The target was methylmalonyl-CoA epimerase from Actinomycetota, possibly a single domain of the enzyme.

Target sequence: MNIRRVNHLGIVVHDLDKAMRSFTDNLGLELDHIERYGDELDIAFLPCGETLVELIKPLTDRGFNAHYLRQQGPGIQHVAFEVDDLEAALEELAARGVEPMGDAPMPGAGGTRIAFLDPKAFGGILVELCEQIS

Starting nanobody, numbered sequentially along the chain: QVQLVESGGGLVQAGGTLKLSCAASGSVSSIFYSAWYRQAPGKQRELVASIYWDDKKEYADSVKGRFTISKDNAENTLYLRMNSLKPEDTAVYYCKAEVSNLLRSYDYWGQGTQVTVSS

The predicted pose of the binder on its target:
Amino acid sequence: MNIRRVNHLGIVVHDLDKAMRSFTDNLGLELDHIERYGDELDIAFLPCGETLVELIKPLTDRGFNAHYLRQQGPGIQHVAFEVDDLEAALEELAARGVEPMGDAPMPGAGGTRIAFLDPKAFGGILVELCEQIS
Amino acid sequence: QVQLVESGGGLVQAGGTLKLSCAASGSVSSIFYSAWYRQAPGKQRELVASIYWDDKKEYADSVKGRFTISKDNAENTLYLRMNSLKPEDTAVYYCKAEVSNLLRSYDYWGQGTQVTVSS
Repeated sequence: MNIRRVNHLGIVVHDLDKAMRSFTDNLGLELDHIERYGDELDIAFLPCGETLVELIKPLTDRGFNAHYLRQQGPGIQHVAFEVDDLEAALEELAARGVEPMGDAPMPGAGGTRIAFLDPKAFGGILVELCEQIS
Repeated sequence: QVQLVESGGGLVQAGGTLKLSCAASGSVSSIFYSAWYRQAPGKQRELVASIYWDDKKEYADSVKGRFTISKDNAENTLYLRMNSLKPEDTAVYYCKAEVSNLLRSYDYWGQGTQVTVSS
């Protein structure tokens, strides 16, 4: 497979407005936009070079991000690597015994297709592969 | 879609043991969180035990050391082994599965199985 870049860091937070102001006011990052993903998440996209800082606020007490925030607190939850061909990458990983976590591929935020990988293959680190559709 | 069917409930004497099963069917590969809940008459439904995709387990304080949650991925079945049962464990026990594409989640519930612990 060909890894193009680190596409984003997924950072789960309690308060999206406060977190956005922290990065914009203190680091000078600019907000690109906020995307509401279904009824579950608000996601703020802050570009930094070739990589996005994605601030993720769960809107309910359900789902993977809400469970993470409750158990671990705010922080960098996952890193996403951009690939050219997500299905080919997943086949190559399966041959190495690395399986996706949950359904894959699936629609991602920001016009992507994504797959999360079993963190056991990465020492407990949650890794995403993403393919930019547009 | 996920369908959940509980079994293994019944009448047992205090101090006894029961093993509950929850068979899952449908899109089971996307389940990241499974749990047992219970509801006694006149009370709110409460979490009993849960298990995550990475096998992390959590228990209510009232059942720690007596109950064990486990899963069998080959059979797509969630278990609750209940030891040292007490009359206050009497309730309808419900299986819950949360299915996620990470960005969205859906809750599925079984219909429940009655556990009655006699003194």

All structures and binding outcomes described here were predicted by computation, and none came from an assay.

Introducing Y52→Q in CDR2 together with E98→H in CDR3 was predicted to lower binding greatly. In the starting design, which served as the first reference, Y52 lay against target H67 and Q71, while E98 hydrogen-bonded to H67 and the backbone of G63. The variant could not be placed reliably on the target, and the loss could not be assigned to either substitution.

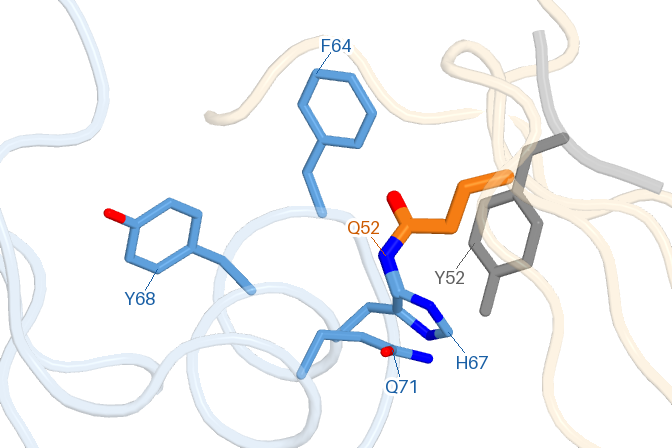
Y52→Q near target F64, H67, Y68 and Q71, with the old side chain gray, the new one orange and target residues blue. Throughout, dashed lines are the polar contacts of just the one model drawn; a bond that most other predictions lack is treated as absent in the text.

Following F32→W in CDR1, the target was predicted to be bound about as well as by the reference. The larger ring kept phenylalanine's contacts with target G63, F64 and H67 and also reached M101. Hydrogen bonds from binder E98 and S105 were lost, perhaps offsetting that gain, and F32 was retained.

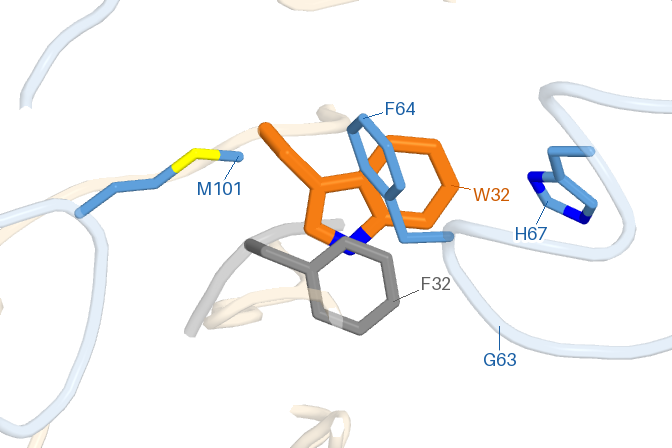
F32→W with target G63, F64, H67 and M101.

The CDR1 substitution Y33→A was computed to be roughly neutral for binding and was not kept. Alanine gave up the ring's contact with target H67, but binder D54 gained a hydrogen bond to that histidine amid other shifts. The tyrosine thus appeared dispensable.

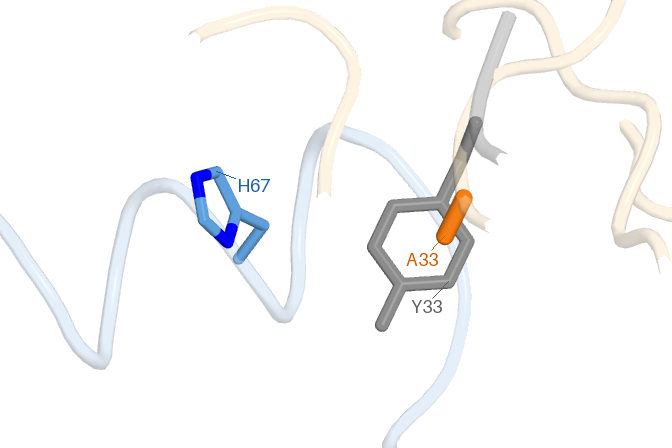
Y33→A with target H67.

Introducing S100→T in CDR3 was predicted to leave binding essentially intact. Serine only grazed target F64, whereas threonine, with its added methyl group, rested against the ring. The closer fit brought no clear benefit, and the reference stood.

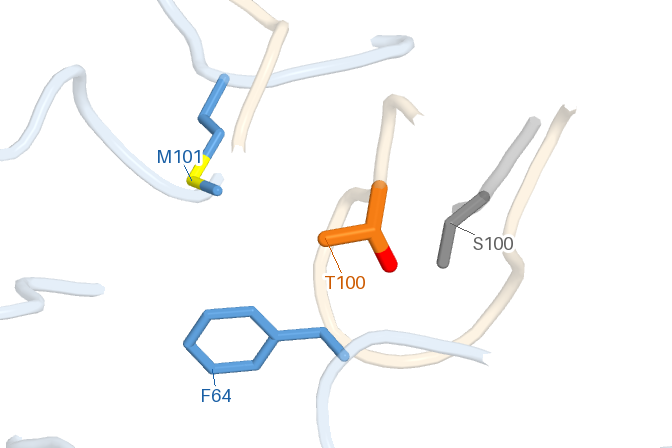
S100→T with target F64 and M101.

Following E98→Q alone, the target was predicted to be bound worse than by the reference, and no dependable pose emerged. Glutamine has nearly the shape of glutamate but lacks its charge and trades an acceptor oxygen for a donor group. Taken with the earlier histidine variant, this suggested that the pocket formed by target G63 and H67 favored a carboxylate.

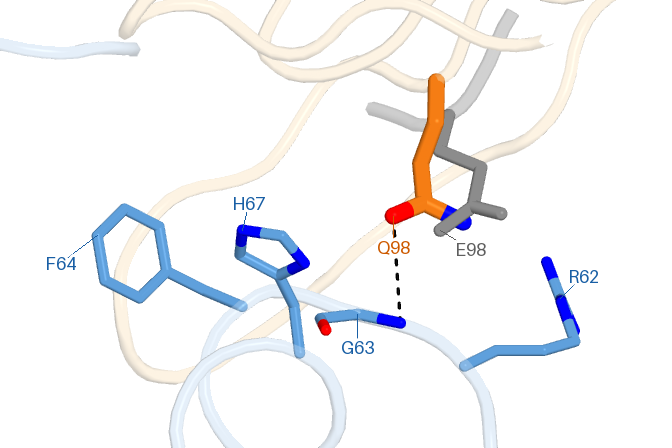
E98→Q with target R62, G63, F64 and H67.

The CDR3 pair S105→K and D107→R was computed to be destabilizing for binding. In the reference, S105 hydrogen-bonded to target E40 and R62, and D107 formed a salt bridge with R62. Placing long, positive side chains beside that arginine plausibly caused repulsion or crowding, although the variant's pose was too uncertain to show this.

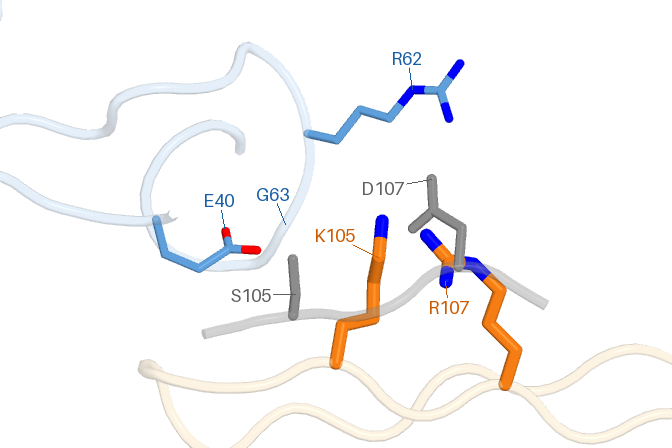
S105→K and D107→R with target E40, R62 and G63.

Introducing K56→T in CDR2 was predicted to leave binding much as it was. Lysine had lain at the margin of target Q71 and Q72, while threonine met H67. Binder W53 and D54 also gained contact with H67 as F32 and Y33 lost it. This looked like an even exchange, and K56 was retained.

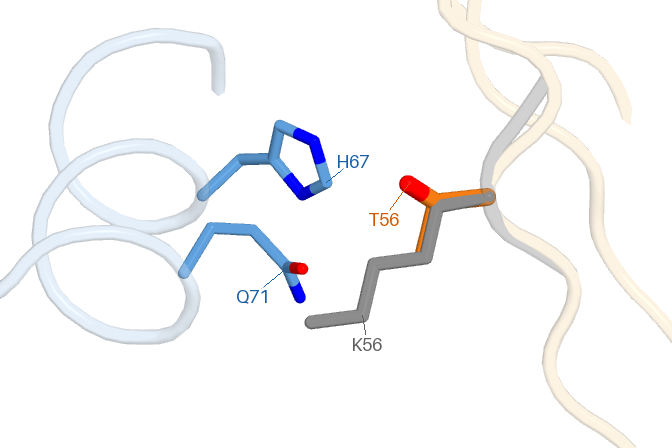
K56→T with target H67 and Q71, the old binder laid onto the new pose.

Following L102→G and Y106→R in CDR3, the target was predicted to be bound better than by the reference, which this variant replaced. Leucine had contacted target F64 and F116 and hydrogen-bonded through its backbone to N65; glycine only skimmed these residues. Arginine came just within reach of target R62, where tyrosine had made no lasting contact. Elsewhere, binder S100 settled against F64 and E98 against R62, while D107 lost its salt bridge. Glycine may have let the loop reseat itself, but neither substitution was tested alone.

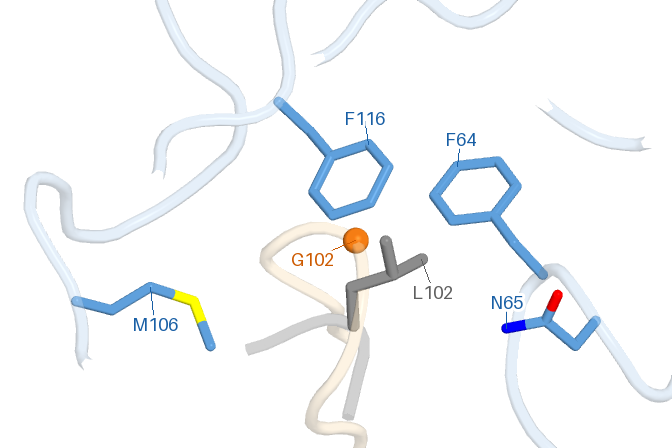
L102→G with target F64, N65, M106 and F116.

The neighboring substitution L103→G was computed to be destabilizing for binding and was discarded. Leucine had nestled among target Y37, M106, I114 and F116, a largely hydrophobic patch that glycine could scarcely reach. Binder S105 also lost its hold on target R62. The leucine probably anchored CDR3 by burying nonpolar surface.

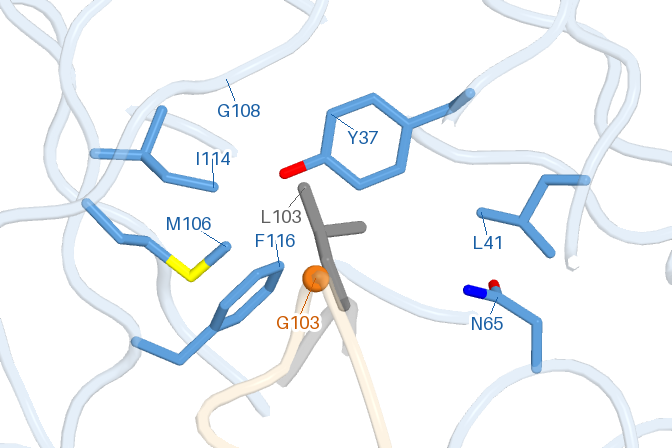
L103→G with target Y37, L41, N65, M106, G108, I114 and F116.

Introducing I31→F in CDR1 with W53→Y in CDR2 was predicted to lower binding. Neither residue at position 31 engaged the target steadily. Tryptophan had lain against target P119 and K120, whereas tyrosine touched F64 and P119. Hydrogen bonds from binder Y52 to target H67 and Q71, and from E98 to H67, disappeared. Their loss may have explained the decline, but it could not be traced to one substitution.

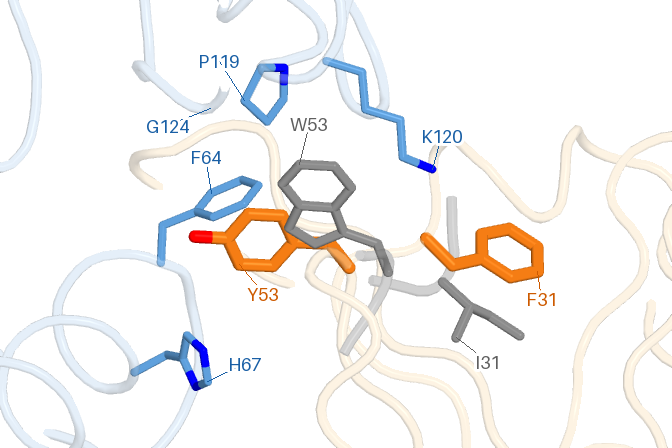
W53→Y and I31→F with target F64, H67, P119, K120 and G124.

Following S34→M in CDR1, the target was predicted to be bound about as well as by the reference. Neither side chain made a persistent target contact, consistent with a position outside the interface, and serine was kept.

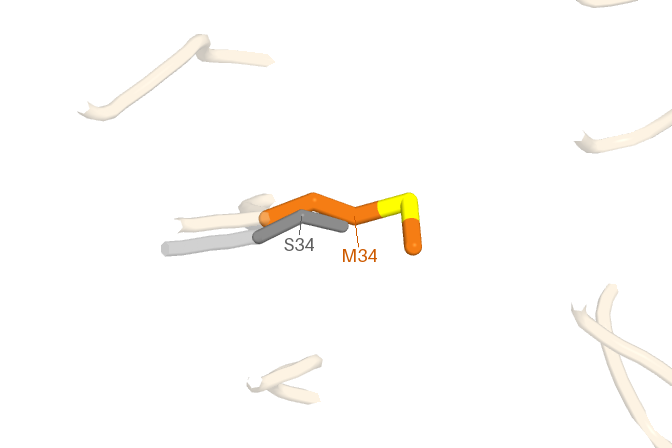
S34→M, with no target residue close enough to be drawn.

The CDR3 substitution S100→V was computed to be stabilizing for binding, and this variant became the reference. Like serine in the preceding design, valine lay against target F64. Binder N101 gained a hydrogen bond to the backbone of target D103, and binder L103 exchanged contact with M106 for L41. A wholly nonpolar side chain probably suited the phenyl ring better than serine or threonine did, although threonine had been tested in an earlier background.

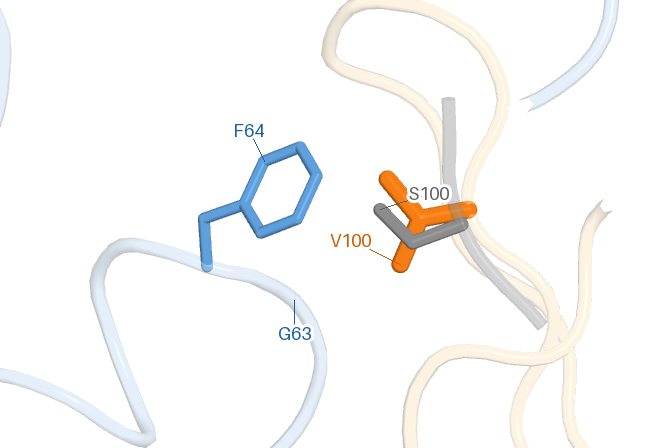
S100→V with target G63 and F64.

Introducing Y52→F in CDR2 with S105→Q in CDR3 was predicted to lower binding greatly. Phenylalanine lay against target H67 and Q71 but lacked the hydroxyl that had bonded to H67. Glutamine kept a backbone hydrogen bond to target E40 and touched G63, yet lost serine's other bonds to E40 and R62. A restored salt bridge between binder D107 and R62 evidently did not compensate. Either substitution could have been responsible, and both were dropped.

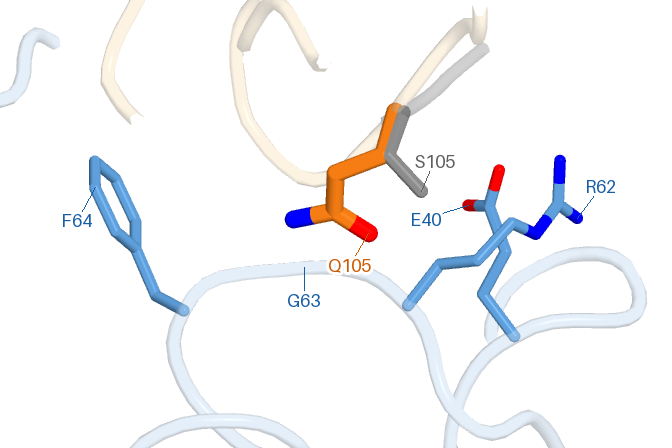
S105→Q with target E40, R62, G63 and F64.

Following V99→T in CDR3, the target was predicted to be bound better than by the reference, and the substitution was carried forward. Neither residue touched the target consistently, so the contacts did not explain the gain.

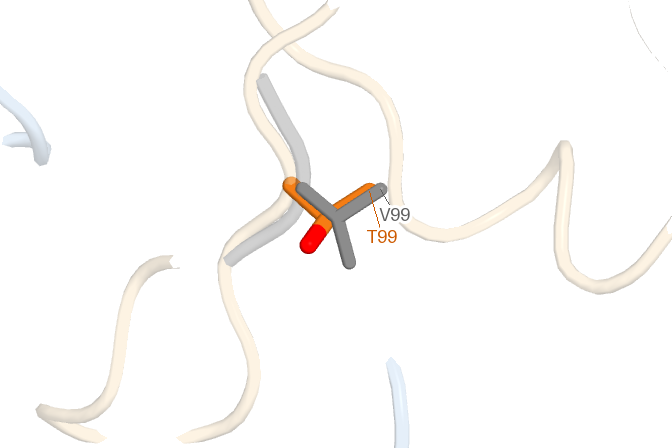
V99→T, with no target residue close enough to be drawn.

On its own, I31→F was computed to be strongly destabilizing for binding and was rejected. Position 31 again made no stable target contact. Although binder V100 and L103 gained contacts, Y52 lost its hydrogen bond to target H67, N101 its bond to D103, and E98 its contact with R62. The bulkier ring may have displaced neighboring loops, which would also fit the earlier decline when it accompanied W53→Y.

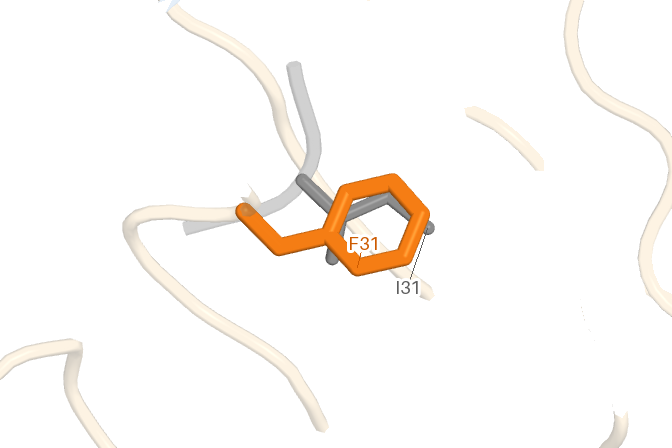
I31→F, with no target residue close enough to be drawn.

The best design carried V99→T, S100→V, L102→G and Y106→R, all in CDR3. It was predicted to bind far better than the starting nanobody, with a confidently modelled interface.

Final sequence: QVQLVESGGGLVQAGGTLKLSCAASGSVSSIFYSAWYRQAPGKQRELVASIYWDDKKEYADSVKGRFTISKDNAENTLYLRMNSLKPEDTAVYYCKAETVNGLRSRDYWGQGTQVTVSS

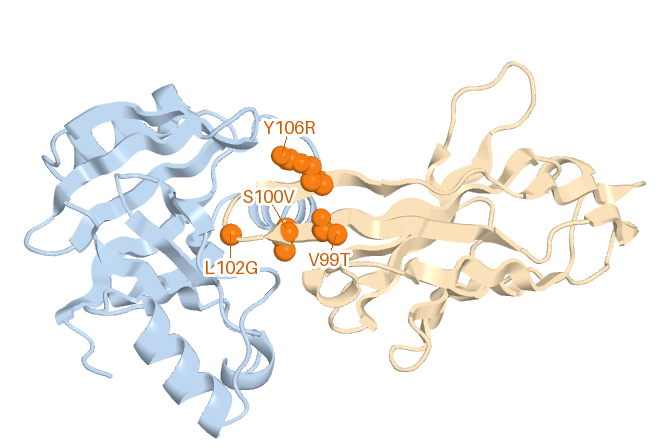
The final complex, with the target pale blue, the binder pale orange and side chains that differ from the start as orange spheres.

For this target, the predictions favored nonpolar side chains at binder positions 103 and 100: a leucine set among target Y37, L41, I114 and F116, and a valine against F64. Along the target helix bearing H67 and Q71, they favored a carboxylate at binder position 98 and, on the evidence of paired substitutions only, a tyrosine at 52. Binder F32, W53 and E58 added surrounding contacts. Target E40 and R62 appeared to suit a small hydrogen-bonding residue such as S105. Glycine at binder position 102 and arginine at 106 were favored as a pair, the arginine ultimately forming a salt bridge with E40, and threonine was preferred at 99 without a direct contact. The changes to avoid were removing the side chain of L103, neutralizing E98, placing phenylalanine at 31, making 105 and 107 both positive, and losing the hydroxyls of Y52 and S105 together.